# Side-chain choices in an antibody against a DUF982 protein

A protein surface that mixes hydrocarbon with charge poses a problem for a binder: it must cover nonpolar side chains without stripping water from charged groups that then find no partner. Our target, a DUF982 domain-containing protein from Starkeya sp. ORNL1, presents such a site. It is mostly helical, with leucine, isoleucine and alanine alongside glutamate, lysine and arginine.

Target sequence: MAQIRMNPVMVCEDNGFMRTLADVEGAALFMLHQWPRRYRGTKLHIAAQLAALAAMEGSGVGTPEEFRDAFIEAAGEADILTSIEKRRVARISQQRAVKR

Starting antibody Fv: VH: EVQLQESGPSLVKPSQTLSLTCSVTGDSFEFQLFSWIRKFPGNKLEYMGYILDDGFTVYHPSLKSRISITRDTSKNQYYLQLNSVTTEDTATYYCARSLYGYWGQGTSVTVSS VL: DIVLTQSPATLSVTPGDSVSLSCRASQSVSRYLHWYQQKSHESPRLLIKYTNSRESGIPSRFSGSGSGTDFTLSINSVETEDFGMYFCQQTVGPLFTFGGGTKLEIK

Structure prediction before any mutation:
């Protein structure tokens, strides 16, 4: 099975260590097995899982980038993004507001 | 090749529980979504709900109080339970895999006295 | 809940005609809109996924277009095997929905 690469995302694990997720399947399995319990099944957590399914279909119609964006939103809600990812997300939100 | 086959009763009495099984065969990617969909007389489709690999379910709001979708991953089987059926639940029931595209053959269920 | 409204409800045509079927969403579904054909006593058959991506084995006379809230399935030069029901489906979620369907029938 071919690995579907994405731009890396760094998350905080329960043990306080950082983990880099660089492929769609690895990140999807993280959502399945290592997601914080109180944030499972939220609208964003479900949306990210649906985006992962679309990216894994292999037809090119669901992209790793779309999944990555959805994953970051869900991980932000779950408060598991690293400090560097949080700053990146804040800058993008500022840039989108200015570009209107 | 993945194949889906629905099984269960073709006739159910009003107020009873409809129970259907979807058996899945073939090698499949572990991360998946499984759904139940029904087609009413008159050719209207209703997406009843789905179950994700982590066991979380999403149900049609009109069915939430009486629907249950479950799985047994060791048997590669998915289940629909619909409580308190009425004649309005008469339909062809399909199980489906993925966001689109992989449907079983369907099983016809009639709810009648 | 995202409502998909298909029009017309019934479309009567002669083989060889070209037709367009409409699906309108109550809110944006981006490109996550799919088209199915269903003939009598058969399971739905995927035609078009993600607005305009034709599924393997589907004849080139079928095409899809649109975005956001307005989508079209086009059949160029209808053939006798094309008669049946056509449905659109959105998968933005979390609840997926179908349109009410368009019946394509012989005139």
């Amino acid at each position: 099975m071919a690995q579907i690469r994405m731009n890396p995302v760094m998350v905080c694990e329960d043990n306080g260590f950082m983990r880099t997720l660089a492929d769609v399947e690895g990140a999807a399995l993280f959502m399945l097995h290592q997601w914080p319990r109180r944030y499972r099944g939220t609208k964003l957590h479900i949306a990210a899982q649906l985006a992962a399914l679309a990216a894994m279909e292999g037809s090119g119609v669901g992209t790793p980038e779309e999944f990555r964006d959805a994953f970051i939103e869900a991980a932000g809600e779950a408060d598991i993004l690293t400090s560097i990812e949080k700053r990146r997300v804040a800058r993008i939100s500022q840039q989108r507001a200015v570009k209107r | 090749e993945v194949q889906l086959q629905e099984s269960g009763p073709s006739l159910v009495k009003p107020s009873q529980t409809l129970s259907l099984t979807c058996s899945v065969t073939g090698d499949s990617f572990e991360f998946q979504l499984f759904s139940w969909i029904r087609k009413f007389p008159g050719n209207k489709l209703e997406y009843m709900g789905y179950i994700l690999d982590d066991g979380f379910t999403v149900y049609h709001p009109s069915l939430k109080s009486r629907i249950s979708i479950t799985r047994d991953t060791s048997k590669n089987q998915y289940y629909l339970q619909l409580n308190s059926v009425t004649t309005e639940d008469t339909a062809t029931y399909y199980c489906a895999r993925s966001l689109y595209g992989y449907w079983g053959q369907g099983t016809s269920v009639t709810v009648s006295s | 809940d995202i409502v998909l409204t298909q029009s017309p409800a019934t479309l009567s045509v002669t083989p060889g005609d070209s037709v367009s079927l409409s699906c309108r969403a109550s809110q944006s579904v981006s490109r996550y809109l799919h088209w199915y054909q269903q003939k009598s006593h058969e399971s739905p058959r995927l035609l078009i996924k993600y607005t305009n991506s034709r599924e393997s084995g589907i004849p080139s006379r079928f095409s899809g277009s649109g975005s956001g809230t307005d989508f079209t399935l086009s059949i160029n030069s209808v053939e006798t095997e094309d008669f049946g029901m056509y449905f659109c489906q959105q998968t933005v979620g979390p609840l997926f929905t179908f349109g009410g369907g368009t019946k394509l029938e012989i005139k």

All structures and binding effects here are computational predictions, not measurements. Numbering is sequential along each chain, VH and VL included. Each variant is built on, and compared with, the baseline, meaning the best design so far.

## 1. VH p.Phe31Ser + VH p.Leu52Lys

Predicted binding is reduced by this pair of substitutions. In the baseline, VH Phe31 of CDR-H1 spreads over target Ala28, Gln49, Ala52, Leu53 and Met56, while VH Leu52 of CDR-H2 rests on target Ile46 and Gln49. The variant cannot be placed reliably, so its contacts are unknown. Serine offers little nonpolar surface and lysine brings charge to a nonpolar contact; either could be costly.

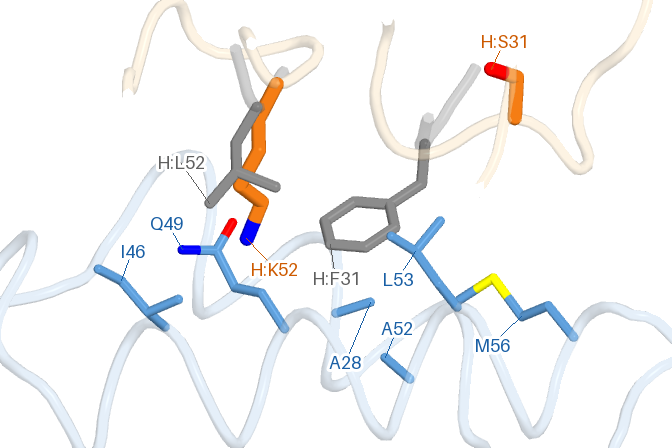
VH p.Phe31Ser + VH p.Leu52Lys overlaid on the baseline pose near target Ile46, Gln49 and Leu53, with old side chains gray, new ones orange and target residues blue. Throughout, dashed lines are the polar contacts of just the one model drawn; the description keeps to bonds found in a majority of the models.

## 2. VH p.Gln32Asp

Aspartate at this CDR-H1 position comes out behind in the prediction. VH Gln32 only grazes target Leu53, and the variant has no dependable pose. So small a contact does not explain the loss.

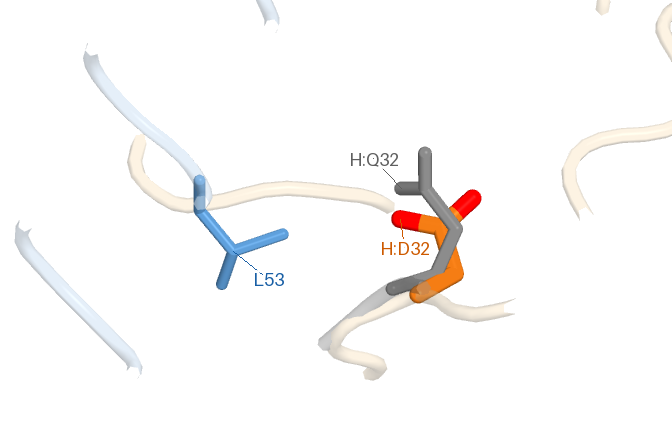
VH p.Gln32Asp overlaid on the baseline pose beside target Leu53.

## 3. VH p.Phe31Ser + VH p.Leu99Phe

With these two substitutions, predicted binding is reduced. Serine again replaces the broad ring of VH Phe31, while phenylalanine enlarges VH Leu99, a CDR-H3 residue lying against target Leu53 and Ala54. The pose is uncertain. Lost packing at VH 31 could account for both serine variants, but neither tests it alone.

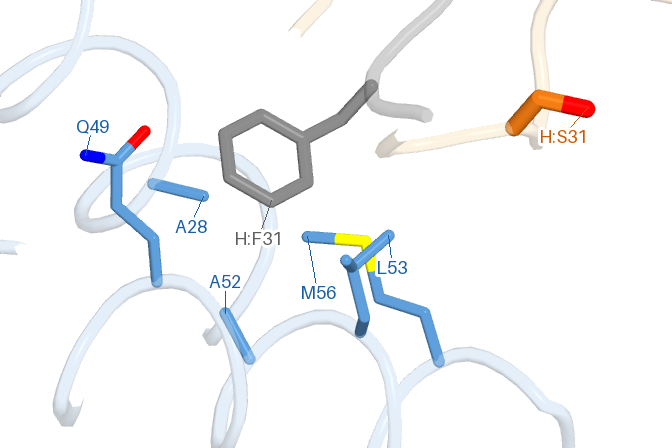
VH p.Phe31Ser overlaid on the baseline pose among target Ala28, Gln49, Ala52, Leu53 and Met56.

## 4. VH p.Asp53Gly

Glycine at this CDR-H2 position improves predicted binding. VH Asp53 presses against target Leu32, whereas glycine only brushes it. Leucine cannot replace the water that a carboxylate loses on burial, so removing the charge plausibly outweighs the lost contact. Glycine may also let the loop bend more easily. This variant becomes the baseline.

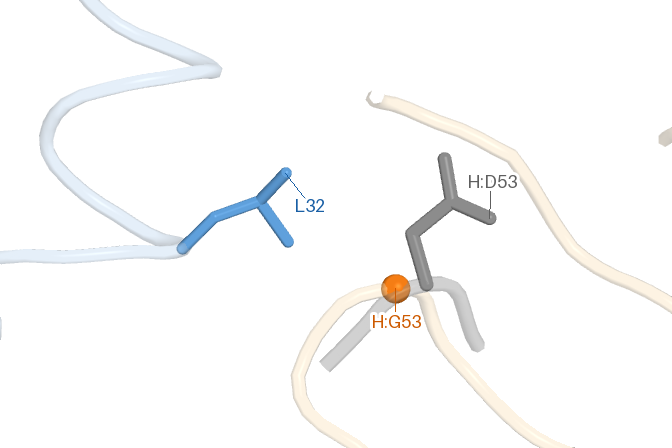
VH p.Asp53Gly beside target Leu32.

## 5. VH p.Leu99Met

Exchanging leucine for methionine leaves predicted binding essentially unchanged. VH Leu99 meets target Leu53 and Ala54; methionine keeps Ala54 and reaches Leu50 in place of Leu53. One nonpolar contact apparently substitutes for another. The baseline keeps leucine.

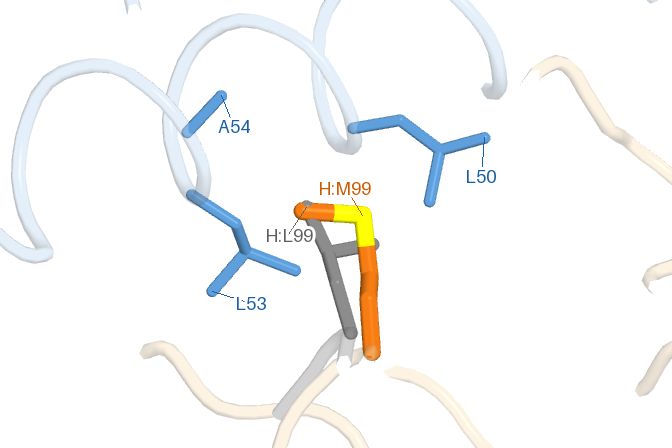
VH p.Leu99Met with target Leu50, Leu53 and Ala54.

## 6. VL p.Tyr50Arg + VL p.Pro94Asp

This pair comes out far behind in the prediction. VL Tyr50 of CDR-L2 covers target Ala54 and Val61, and VL Pro94 of CDR-L3 lightly touches target Ile46. No reliable pose emerges for the variant. Both substitutions put charge where the baseline meets hydrocarbon, a likely cost that we cannot divide between them.

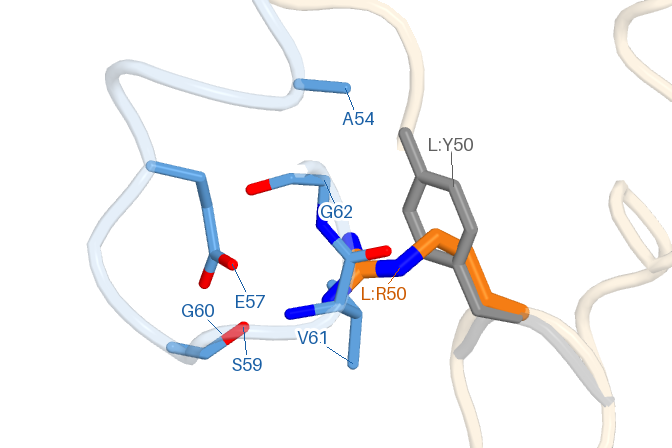
VL p.Tyr50Arg overlaid on the baseline pose near target Ala54, Glu57 and Val61.

## 7. VH p.Phe29Gly

Predicted binding holds about level when this CDR-H1 phenylalanine becomes glycine. VH Phe29 lies against target Glu25 and Met56, while glycine makes no lasting contact. A large side chain can evidently touch the target and still contribute little. The baseline retains it.

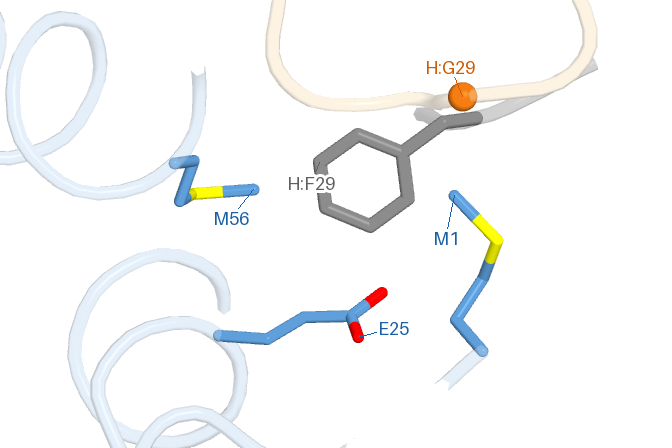
VH p.Phe29Gly near target Glu25 and Met56.

## 8. VH p.Gly53Val + VL p.Tyr50Arg

Together, valine and arginine reduce predicted binding. VH Gly53 skims target Leu32, and VL Tyr50 covers target Ala54 and Val61; the variant's pose is too uncertain to give new contacts. Branched valine may constrain CDR-H2, or arginine may be a poor replacement for the aromatic ring.

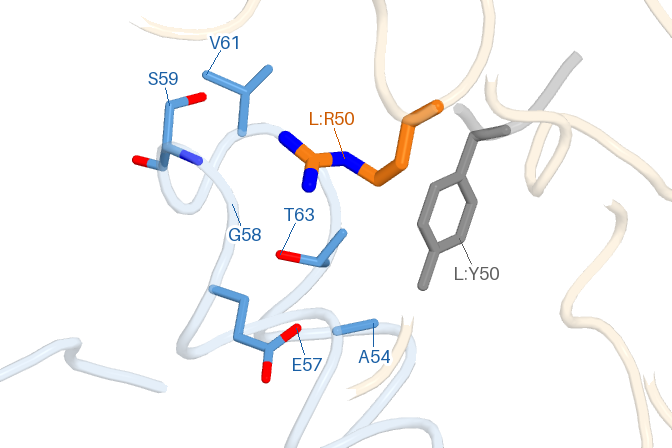
VL p.Tyr50Arg near target Ala54, Glu57, Ser59 and Val61.

## 9. VL p.Tyr50Asp + VL p.Gly93Arg

Predicted binding is greatly reduced with this combination. Aspartate removes the ring from target Ala54 and Val61, and arginine adds bulk and charge in CDR-L3, where VL Gly93 just reaches target Leu50. Again the pose is unresolved. Charges of either sign at VL 50 have now accompanied losses, suggesting a preference for a neutral ring, though always alongside a second substitution.

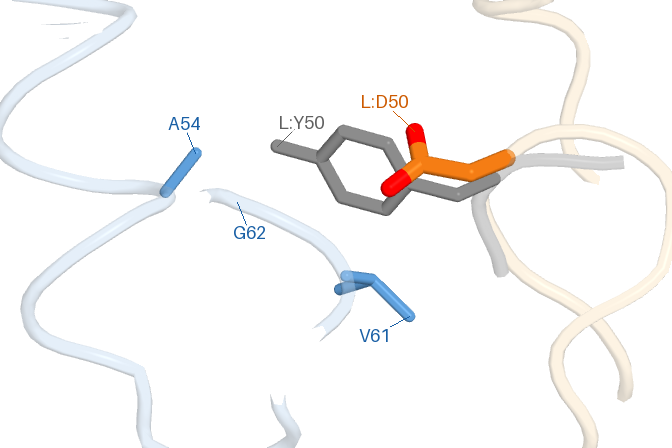
VL p.Tyr50Asp overlaid on the baseline pose near target Ala54, Val61 and Gly62.

## 10. VH p.Phe31Ile + VL p.Pro94Ile

The two isoleucines come out ahead in the prediction. VH Ile31 keeps target Ala28 and Met56 and gains Glu25 and Leu29, giving up the ring's contacts with Leu32, Gln49, Ala52 and Leu53. VL Ile94 packs against target Lys43, Ile46 and Ala47, where proline only grazed Ile46. Meanwhile VH Phe29 loses target Glu25, and VH Phe56 loses target Ile46.

Unlike the serine and aspartate tried earlier, isoleucine keeps both positions nonpolar, which plausibly suits these helical surfaces. Their separate contributions are unknown, and both enter the baseline.

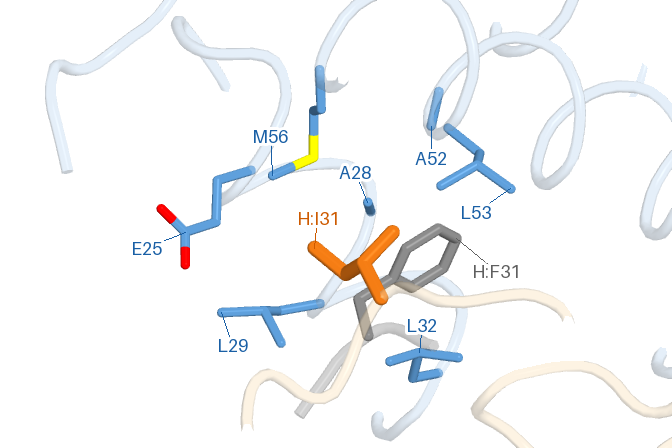
VH p.Phe31Ile among target Glu25, Ala28, Leu29, Leu53 and Met56.

## 11. VH p.Leu99Gly

Removing this leucine side chain reduces predicted binding. VH Leu99 rests on target Ala54; glycine instead makes a backbone hydrogen bond to target Glu57, and VH Phe29 regains target Glu25. These gains seem not to repay the lost packing. Given the tolerance for methionine, the position appears to favor an aliphatic side chain of moderate size. Leucine stays.

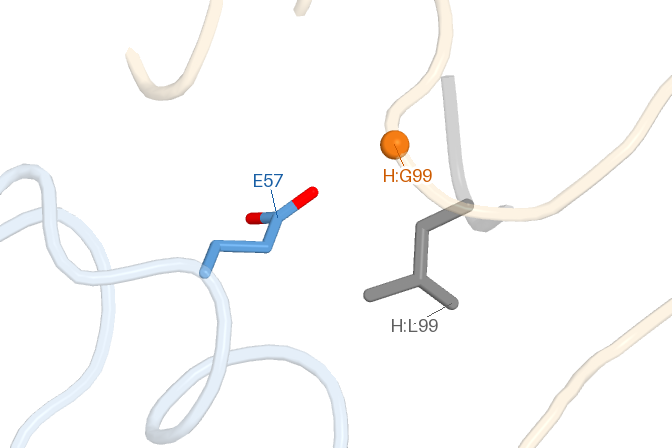
VH p.Leu99Gly near target Glu57, with the baseline overlaid on the variant's pose.

## 12. VH p.Phe56Ser + VL p.Arg31Gly

Predicted binding is improved by this pair. In CDR-H2, VH Phe56 lies on target Arg40 and Gly41, while serine contacts Ile46. In CDR-L1, VL Arg31 forms a salt bridge with target Glu66 and a hydrogen bond to the Val61 backbone; glycine merely brushes Val61. Neighboring VL Tyr32 now hydrogen-bonds to target Glu66, and VL Ile94 loses target Lys43.

Salt bridges compete with water and immobilize flexible side chains, so losing one need not be expensive. The smaller residues may let the loops settle better, although neither can be credited alone. Both are carried forward.

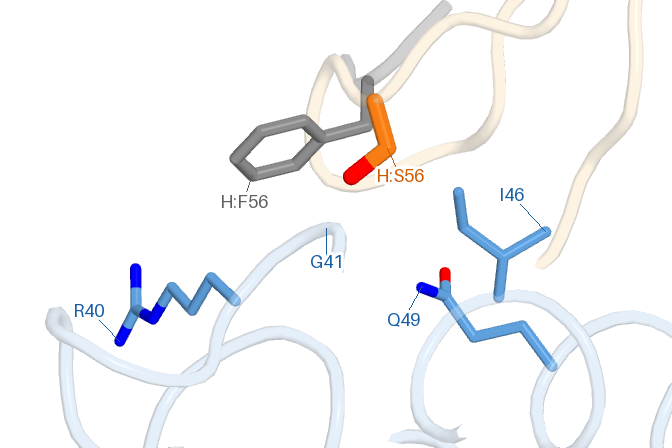
VH p.Phe56Ser near target Arg40, Gly41, Ile46 and Gln49.

## 13. VH p.Tyr100Asn

Asparagine at this CDR-H3 position leaves predicted binding about unchanged. VH Tyr100 both packs against and hydrogen-bonds to target Glu57, while asparagine has no persistent contact. VH Ser98 also loses its hydrogen bond to that glutamate, and VH Leu99 loses target Ala54. A new salt bridge from VL Lys49 to target Glu57 may compensate. The baseline stands.

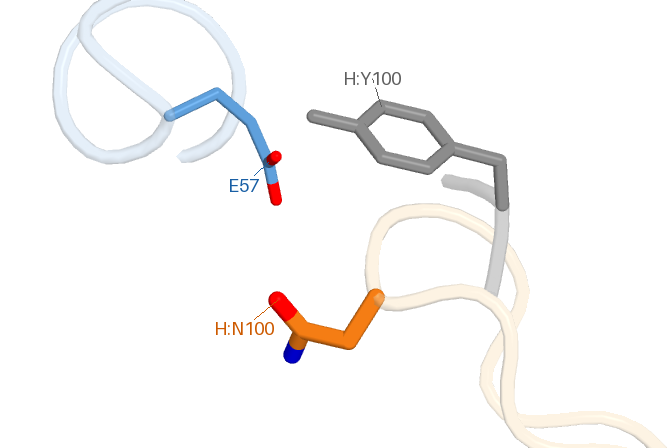
VH p.Tyr100Asn near target Glu57, with the baseline overlaid on the variant's pose.

## 14. VH p.Gln32Asp + VL p.Ser53Ile

This combination comes out roughly level in the prediction. VH Asp32 grazes target Leu53 just as glutamine does. In CDR-L2, VL Ile53 reaches target Ser59, where serine had no regular contact. The aspartate's cost in variant 2 may depend on its surroundings, or isoleucine may offset it here. Neither is adopted.

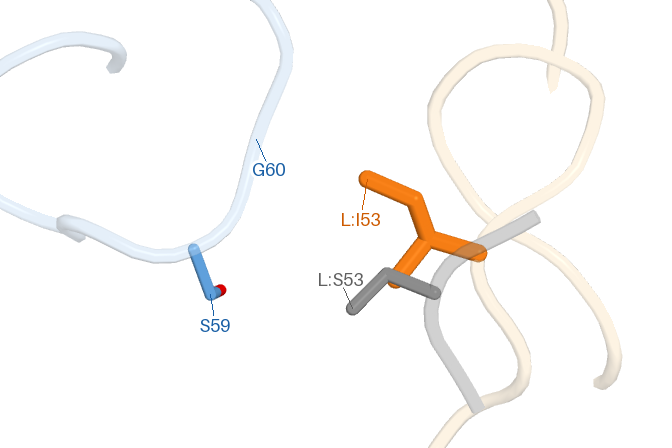
VL p.Ser53Ile beside target Ser59 and Gly60.

## 15. VH p.Tyr100Asn + VL p.Ser53Ile

Pairing these substitutions makes no appreciable difference to predicted binding. VH Asn100 gives up the tyrosine's contacts with target Glu57, and VL Ile53 again gains target Ser59. VH Ser98 loses target Glu57, and target Ala54 passes from VH Leu99 to VL Tyr50. No new salt bridge appears, so the tyrosine at VH 100 may simply be dispensable. The baseline is retained.

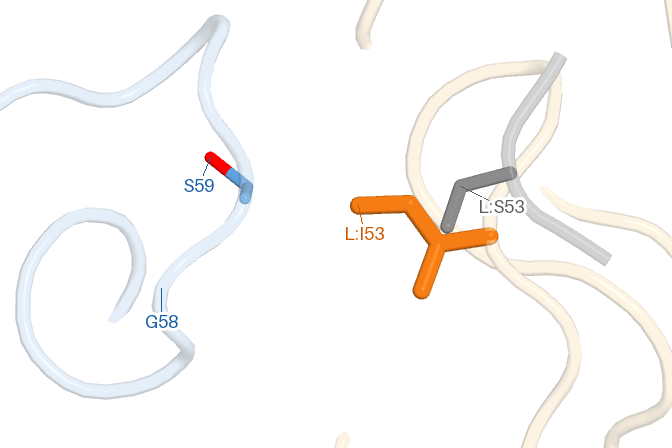
VL p.Ser53Ile beside target Gly58 and Ser59.

## 16. VH p.Gln32Asp + VL p.Ser30Gly

Predicted binding is about unchanged with this pair. Aspartate preserves the faint contact of VH Gln32 with target Leu53, while glycine drops that of VL Ser30, in CDR-L1, with target Val61. Target Glu57 trades its hydrogen bond with VH Ser98 for a salt bridge with VL Lys49. The aspartate is thus tolerated without VL Ile53, which points to context dependence. Neither substitution is kept.

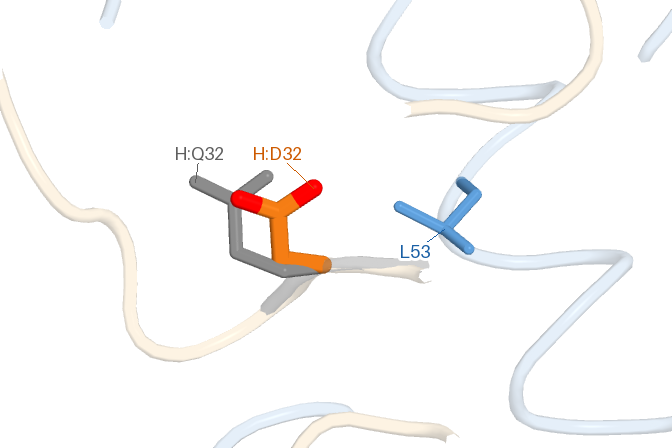
VH p.Gln32Asp beside target Leu53.

## 17. VL p.Leu95Asp

Aspartate at this CDR-L3 position finishes about even in the prediction. Neither it nor VL Leu95 holds a contact with the target, and target Glu57 again switches from VH Ser98 to VL Lys49. The charge is presumably tolerated because it stays outside the interface. The baseline keeps leucine.

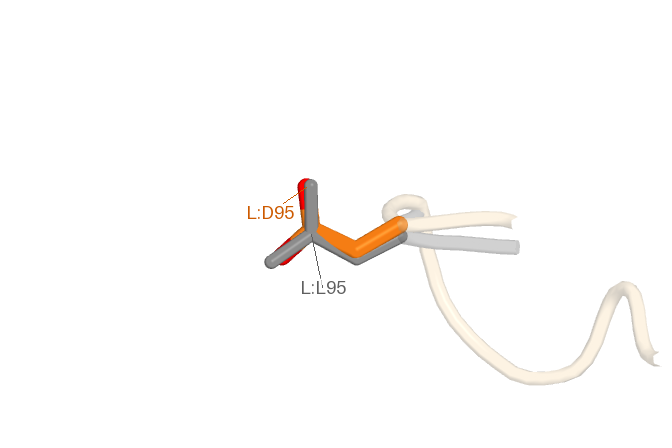
VL p.Leu95Asp, with no target residue close enough to be drawn.

## What this target asks of a binder

The best design overall is variant 12, carrying VH p.Phe31Ile + VH p.Asp53Gly + VH p.Phe56Ser + VL p.Arg31Gly + VL p.Pro94Ile. It comes out far ahead of the starting antibody in the prediction, and its interface is modelled with confidence.

Final design: VH: EVQLQESGPSLVKPSQTLSLTCSVTGDSFEIQLFSWIRKFPGNKLEYMGYILGDGSTVYHPSLKSRISITRDTSKNQYYLQLNSVTTEDTATYYCARSLYGYWGQGTSVTVSS VL: DIVLTQSPATLSVTPGDSVSLSCRASQSVSGYLHWYQQKSHESPRLLIKYTNSRESGIPSRFSGSGSGTDFTLSINSVETEDFGMYFCQQTVGILFTFGGGTKLEIK

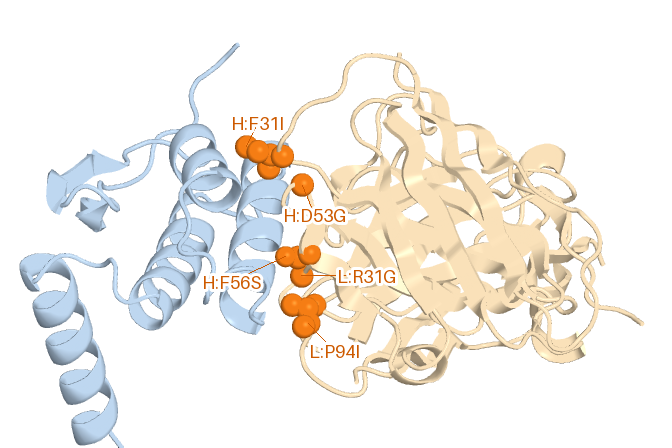
The final complex, with the target pale blue, the binder pale orange and side chains that differ from the start as orange spheres.

The predictions favor nonpolar side chains over the target's helices. In the final model, VH Ile31 covers target Ala28, Leu29, Leu53 and Met56, and VH Leu99 meets target Leu53 and Ala54, with methionine a tolerated alternative. VH Leu52 and VL Ile94 share target Ile46, while VL Ile94 and VL Phe96 meet target Leu50. An aromatic VL Tyr50 covers target Val61.

Small residues appear to suit VH 53 and, tested together, VH 56 and VL 31. Hydrogen bonds join VH Glu30 to target His33, VH Asp54 to target Gln49, and VL Tyr32 to target Glu66, though their individual worth is untested. Target Glu57 accepts several partners, and the rings at VH 29 and VH 100 seem optional.

The predictions argue against aspartate at VH 53 and glycine at VH 99. On the weaker evidence of paired substitutions, they also disfavor serine at VH 31 and charge at VH 52, VL 50, VL 93 or VL 94, where the binder faces largely nonpolar target surface.